# Antibody Fv substitutions at a charged site on bacterial leucyl-tRNA synthetase

The site on this bacterial leucyl-tRNA synthetase sequence is largely helical and crowded with acidic side chains, interspersed with basic ones. A binder must cover it while making up for the water those charges lose. The structures and binding changes described here are computational predictions, not experimental observations.

Target sequence: MNQEIREYIESQTIDFKEILLRLAQIIDENLPEAESKIWHRHPVWFLEGNPTVGFSIQKPGVRLMFWSGADFGEKALNVLGKKFKDASIFYQHVSEIDQEDLARWLEKSRSIQWDYKNIVKRKGELVRLR

Starting Fv: VH: QVQLQESGPGLVKPSETLSLTCTVSGFIPEKAYYHWVRQAPGKGLEWLGVIFNDESTFYNTPFTSRLTISVDTSKNQFSLKLSSVTAADTAVYYCARIEVDRGVHWGQGTLVTVSS VL: EIVLTQSPDFQSVTPKEKVTITCRASQSVGSSLHWYQQKPDQSPKLLIKHADELVSGIPSRFSGSGSGTDFTLTINSLEAEDAATYYCQQKHGNIRTFGQGTKLEIK

Modelled complex:
């Protein structure tokens, strides 16, 4: 696990820590090729420099977000971005993390990607990569 | 396509451990999750538990103290052990791969009778 | 623990009739509700996934609806081969639960 992400997780309350540790473990196992770092104050995983999956703590709980998740065809990713192609799910307890769903979403995130990496270069236009 | 086959003793004495093996053959995806489900005679389906590739396991609440699911990746097998059985554990036991978006595959089921 | 309650437990039906089976969850499962058919001495067979998505190869007379806590399986024109027991199944995290089943018999 990336050291910055470990430190971020260890600084959280015990209940959130459990959720975040489990999410990070599953993401690392399913996207071993991803680069990860703290980006905009939250853990984010990148595929070839493109932001792909990350999580944050918000009022409803832990938000897991896929930058291109709106096109996964996954009803459980039910918090959709208004402007972009992101989709999210919230967890309040570690027992809510469905490992089968998460592994499938991570696999879809390899083959379904919008080009967030170049969005500033394209003056805010989001383009499908694959 | 993936095929699953249950094997093990059909008769188990009360208080002993019920032990079954599921052998997986055919096309085996790299990311696979295996379930055990049982059905007592004349009764409905009862989900027992699941094992994931990382060997993490999740059990139905009534079975958390008695159930162990394990995997032997070298043999493409996973197993069920249910300790301290009673007549209430008499059932057809199924192994299954339950991935609703990729396919659902069940074994044929094997009857296990708990009797003196 | 999420409990799934099906209704009815049993129904005797005539071919060509429309049949409706309900499933109520004790708490919301979103759309993570699936329907299985089981014929005597056979393993269960997936019919409907994600509440309303018909599985490839399943006849179009089968349909599903609902979200949250209330779900319905419908057979719009029953055929004799549809005599079976039907189960709803949910997942919540890594835990699965089946309903108690609904047995359909042909008159």
């Amino acid at each position: 696990m990336n050291q910055e992400i470990r430190e971020y997780i260890e600084s959280q309350t015990i209940d959130f820590k459990e959720i975040l540790l489990r999410l990070a473990q599953i993401i690392d196992e399913n996207l071993p090729e991803a680069e990860s770092k703290i980006w905009h104050r939250h853990p984010v995983w990148f595929l070839e420099g493109n932001p792909t999956v990350g999580f944050s703590i918000q009022k409803p709980g832990v938000r897991l977000m896929f930058w291109s998740g709106a096109d996964f065809g996954e009803k459980a990713l039910n918090v959709l971005g208004k402007k972009f192609k992101d989709a999210s799910i919230f967890y309040q307890h570690v027992s809510e993390i469905d490992q089968e769903d998460l592994a499938r979403w991570l696999e879809k995130s390899r083959s379904i990607q919008w080009d967030y990496k170049n969005i500033v270069k394209r003056k805010g236009e989001l383009v499908r990569l694959r | 396509q993936v095929q699953l086959q249950e094997s093990g003793p059909g008769l188990v004495k009360p208080s002993e451990t019920l032990s079954l093996t599921c052998t997986v053959s055919g096309f085996i995806p790299e990311k696979a999750y295996y379930h055990w489900v049982r059905q007592a005679p004349g009764k409905g389906l009862e989900w027992l538990g699941v094992i994931f590739n990382d060997e993490s396991t999740f059990y139905n609440t009534p079975f958390t103290s008695r159930l162990t699911i394990s995997v032997d990746t070298s043999k493409n097998q996973f197993s069920l052990k249910l300790s301290s059985v009673t007549a209430a554990d008499t059932a057809v036991y199924y192994c299954a791969r339950i991935e609703v978006d990729r396919g659902v595959h069940w074994g044929q089921g094997t009857l296990v009778t708990v009797s003196s | 623990e999420i409990v799934l309650t099906q209704s009815p437990d049993f129904q005797s039906v005539t071919p060509k009739e429309k049949v409706t089976i309900t499933c109520r969850a004790s708490q919301s499962v979103g759309s993570s509700l699936h329907w299985y058919q089981q014929k005597p001495d056979q393993s269960p067979k997936l019919l409907i996934k994600h509440a309303d998505e018909l599985v490839s190869g399943i006849p179009s007379r089968f349909s599903g609806s609902g979200s949250g806590t209330d779900f319905t399986l419908t057979i719009n024109s029953l055929e004799a081969e549809d005599a079976a027991t039907y189960y709803c199944q949910q997942k919540h995290g890594n835990i699965r639960t089946f309903g108690q089943g609904t047995k359909l018999e042909i008159k």

Residues are numbered sequentially along each chain, not by an antibody scheme. Each step modifies the parent, meaning the best design so far.

## Heavy-chain loops around target Q99 and E100

Step 1 makes heavy-chain F58N, replacing a ring that grazes target R22 and Q99. Relative to the parent, the variant is predicted to bind far worse and is dropped. It has no reliable modelled pose. The ring's light contacts do not explain so large a loss.

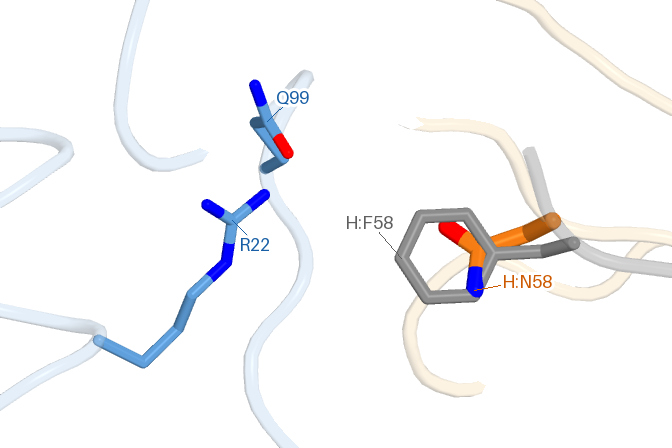
Heavy-chain F58N beside target R22 and Q99, with the old side chain gray, the new one orange and target residues blue. Only one of the repeated predictions is pictured each time, with dashes for its possible hydrogen bonds; the description keeps to bonds found in a majority of the models.

Step 2 makes heavy-chain K31I/E99T, where the lysine brushes target N30 and the glutamate lies near the like-charged target E100. With these in place, the binder is expected to underperform the parent by a wide margin, and the parent stands. The variant cannot be placed with confidence, so any relief of repulsion goes unseen, and neither substitution can be blamed alone.

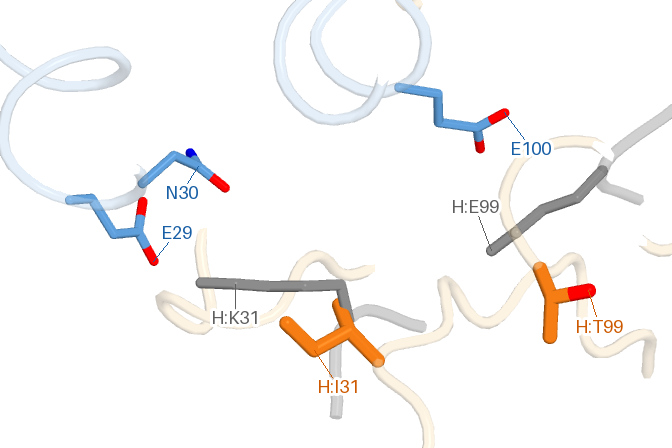
Heavy-chain K31I/E99T with target E29, N30 and E100.

Step 3 combines heavy-chain Y33R with light-chain H92K. The tyrosine rests against target E100, while the histidine skims target S95 and E96. By prediction, the pair is a large loss for binding and is set aside. No dependable pose emerges, which suggests that adding positive charge near acidic residues is not sufficient here.

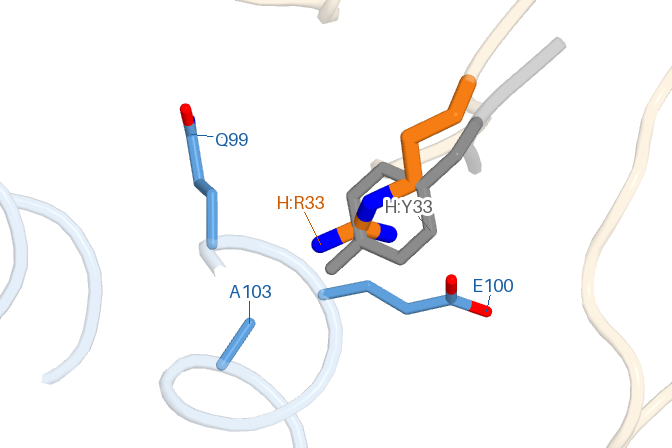
Heavy-chain Y33R with target Q99, E100 and A103.

Step 4 makes heavy-chain F52E/E99R, replacing a ring that lies against target Q99 and E100 and a carboxylate close to that same E100. Relative to the parent, computed binding is far worse, and neither substitution is kept. The bound arrangement is uncertain. Trading aromatic packing for an acid beside target E100 may be costly, but the arginine could also contribute.

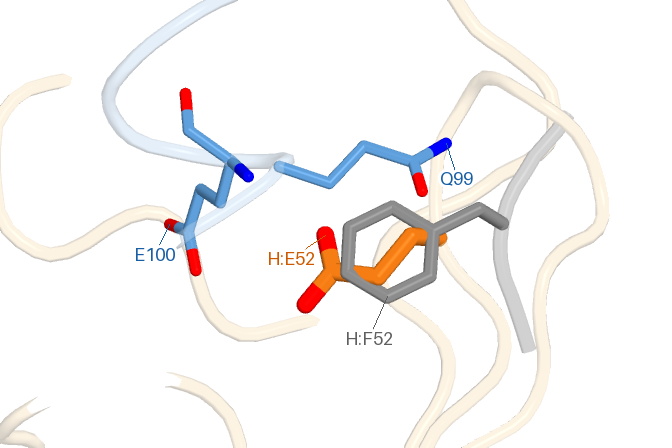
Heavy-chain F52E, overlaid on the parent's pose, with target Q99 and E100.

Step 5 makes heavy-chain D54N in CDR-H2, where the aspartate hydrogen-bonds to target Q99 and sits near the acidic target E29. With it in place, the binder is predicted to roughly match the parent, which is retained. The asparagine touches both residues only lightly, and heavy-chain S56 also loses its hydrogen bond to target Q99. Reduced repulsion and lost hydrogen bonding may cancel.

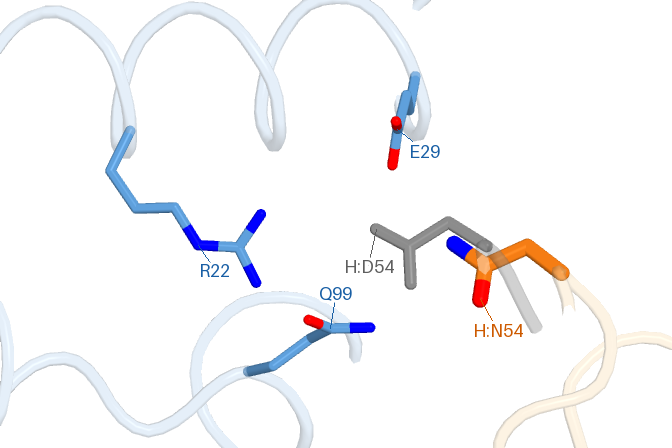
Heavy-chain D54N with target R22, E29 and Q99.

## The interface rim

Step 6 combines heavy-chain D101S with light-chain G30R. The CDR-H3 aspartate lies near another acid, target E74, and the CDR-L1 glycine makes no persistent target contact. In the model, the pair is a large gain for binding, and the variant becomes the parent.

The arginine forms a salt bridge with target E96 and a hydrogen bond to the backbone of target F90, while the serine grazes target E107. Heavy-chain K31 gains a hydrogen bond to the target E29 backbone, heavy-chain H35 bonds to target E100, and heavy-chain Y33 reaches target A103. Heavy-chain E99 no longer crowds target E100, although the links from heavy-chain S56 to target Q99 and light-chain E53 to target K75 disappear. A new anchor and less repulsion plausibly both help, but their shares cannot be separated.

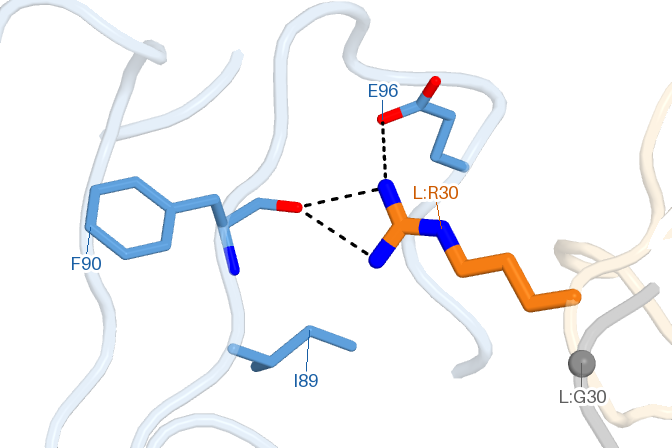
Light-chain G30R with target I89, F90 and E96.

## The aromatic center

Step 7 makes heavy-chain Y33F, removing the hydroxyl from a CDR-H1 ring that presses against target E100 and A103. Relative to the parent, the variant is predicted to bind better and is carried forward. The phenylalanine keeps that packing, and heavy-chain D54 gains a backbone hydrogen bond with target E29. The ring appears to be the useful part, and omitting the hydroxyl may lower the cost of shedding water.

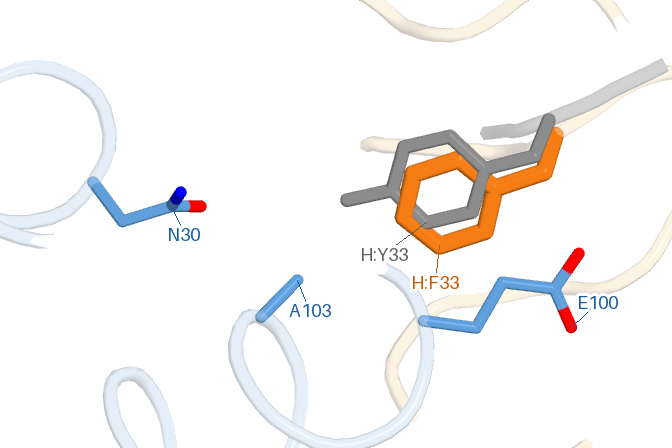
Heavy-chain Y33F with target N30, E100 and A103.

Step 8 makes heavy-chain F52H/I98R. Both original side chains lie against target E100, and the phenylalanine also covers target Q99. With these in place, the binder is expected to perform about as well as the parent, which stays. The histidine contacts and hydrogen-bonds to target Q99, and the arginine pairs with target E100. However, light-chain K91 loses its salt bridge to that glutamate, and heavy-chain D54 loses its backbone bond with target E29. The result looks like an even exchange of polar contacts.

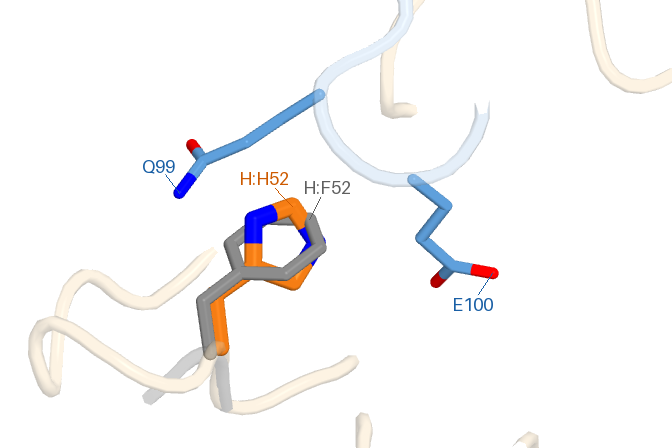
Heavy-chain F52H with target Q99 and E100.

## CDR-H3 along the target helix

Step 9 makes heavy-chain V100D, where the valine nestles against target A103, R104 and E107. As modelled, this is a loss for binding, and the valine is kept. The aspartate retains only a glancing contact with target R104. A carboxylate probably suits this spot poorly because it gives up nonpolar packing and brings negative charge toward target E107.

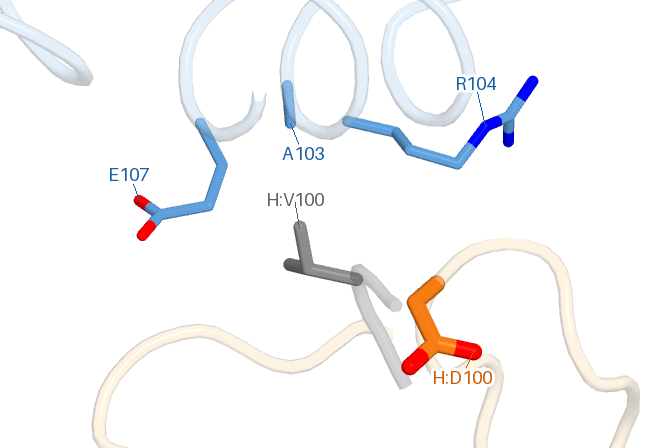
Heavy-chain V100D with target A103, R104 and E107.

Step 10 makes heavy-chain R102E, reversing the charge of a residue with no lasting target contact. Relative to the parent, computed binding is better, and the variant takes its place. The glutamate lies along target R104 and forms a salt bridge with it. This pairing apparently outweighs its proximity to the acidic target D101 and the loss of contacts from heavy-chain I98 and light-chain K91 to target E100.

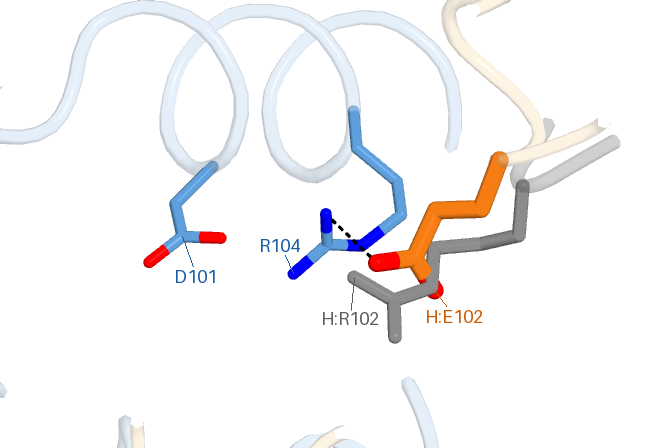
Heavy-chain R102E with target D101 and R104.

## CDR-L3 around target D98

Step 11 makes light-chain N94L, replacing an amide that hydrogen-bonds to the backbone of target Q99. With it in place, the binder is predicted to underperform the parent and is discarded. The leucine only brushes target S95 and I97, while light-chain K91 trades its salt bridges with target D98 and D101 for pairing with target E100. Leucine's side chain cannot hydrogen-bond, and losing that tether may shift the loop.

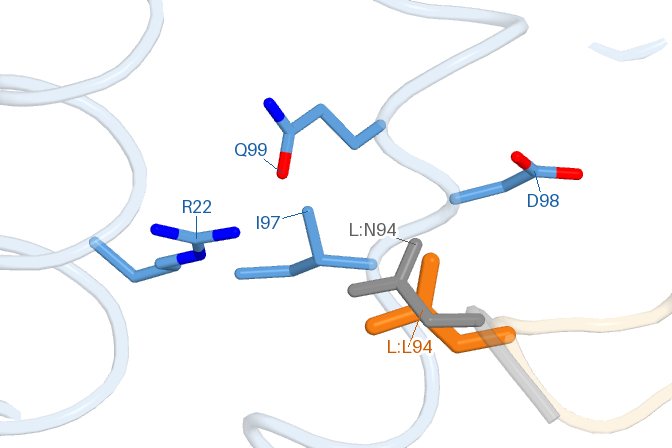
Light-chain N94L with target R22, I97, D98 and Q99.

Step 12 makes light-chain G93S, where the glycine lightly meets target S95, E96, I97 and D98. By prediction, this is a loss for binding, so the glycine stays. The serine grazes only target S95. Heavy-chain D54 and S56 gain polar contacts with target R22, and light-chain K91 pairs with target E100, yet these do not compensate. Glycine's small size or backbone freedom may let the loop follow the target more closely.

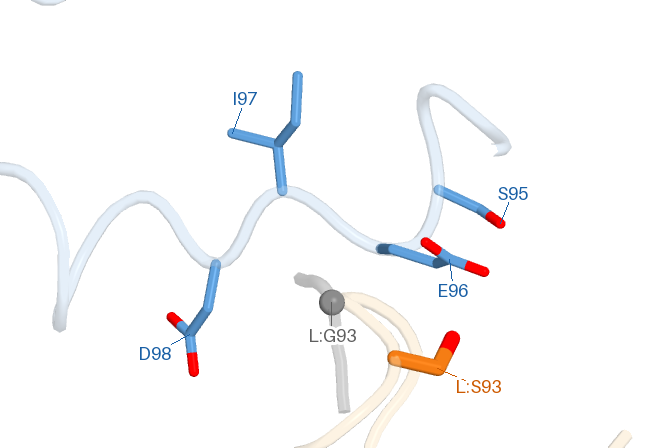
Light-chain G93S with target S95, E96, I97 and D98.

Step 13 makes light-chain R96K, where the arginine forms salt bridges with target D98 and E100. Relative to the parent, the variant is expected to bind about the same and is not adopted. The lysine holds only target D98, but light-chain K91 picks up target E100, which likely preserves the overall charge pairing.

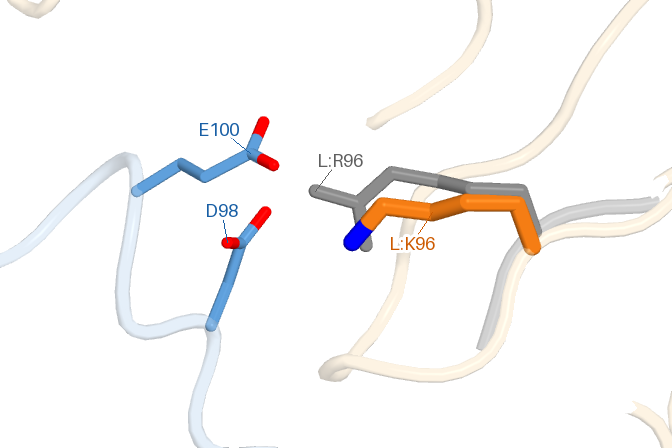
Light-chain R96K with target D98 and E100.

## Heavy-chain contacts with target E100 and R104

Step 14 makes heavy-chain V50K/E102Y. The valine just reaches target E100, and the glutamate pairs with target R104 near target D101. With these in place, the modelled binder underperforms the parent, which is retained. The lysine forms a salt bridge with target E100, and the tyrosine rests on target R104 without charge pairing. Heavy-chain F52 loses its packing, heavy-chain F33 shifts from target A103 to Q99, and light-chain N94 gains a bond to the target I97 backbone. Disturbed ring packing, the lost salt bridge, or both could account for the decline.

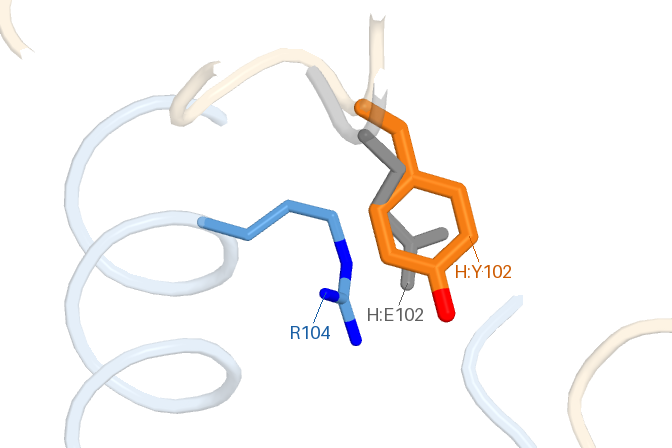
Heavy-chain E102Y with target R104.

## The whole interface

The best design is the step 10 variant, carrying heavy-chain Y33F/D101S/R102E and light-chain G30R. It has a confidently modelled interface and is predicted to bind far better than the starting Fv.

Final Fv: VH: QVQLQESGPGLVKPSETLSLTCTVSGFIPEKAFYHWVRQAPGKGLEWLGVIFNDESTFYNTPFTSRLTISVDTSKNQFSLKLSSVTAADTAVYYCARIEVSEGVHWGQGTLVTVSS VL: EIVLTQSPDFQSVTPKEKVTITCRASQSVRSSLHWYQQKPDQSPKLLIKHADELVSGIPSRFSGSGSGTDFTLTINSLEAEDAATYYCQQKHGNIRTFGQGTKLEIK

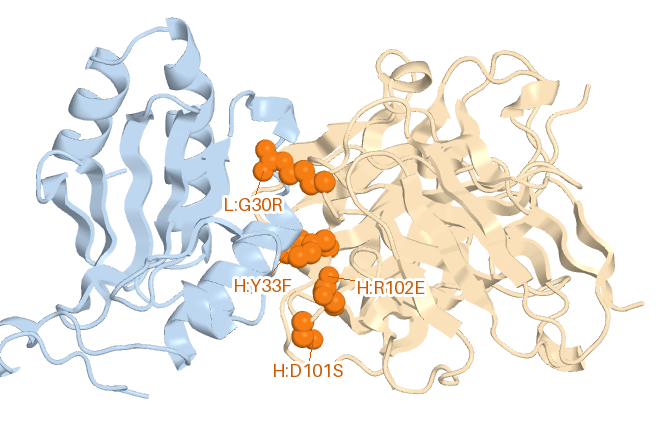
The final complex, with the target pale blue, the binder pale orange and side chains that differ from the start as orange spheres.

The predictions favor nonpolar packing along the target helix: phenylalanines at heavy-chain 33 and 52 over target Q99, E100 and A103, and valine at heavy-chain 100. Around this center, they favor charges with specific partners. Light-chain R30 meets target E96, light-chain K91 and a basic residue at light-chain 96 serve target D98, E100 and D101, and heavy-chain E102 meets target R104. Light-chain D52 and E53 pair with target K75, though neither is varied here.

The predictions also favor keeping heavy-chain F58 and light-chain G93 and N94. They argue against an acid at heavy-chain 100, against exchanging the CDR-L3 amide for a hydrophobic side chain, and against combinations that add charge at the expense of the central rings.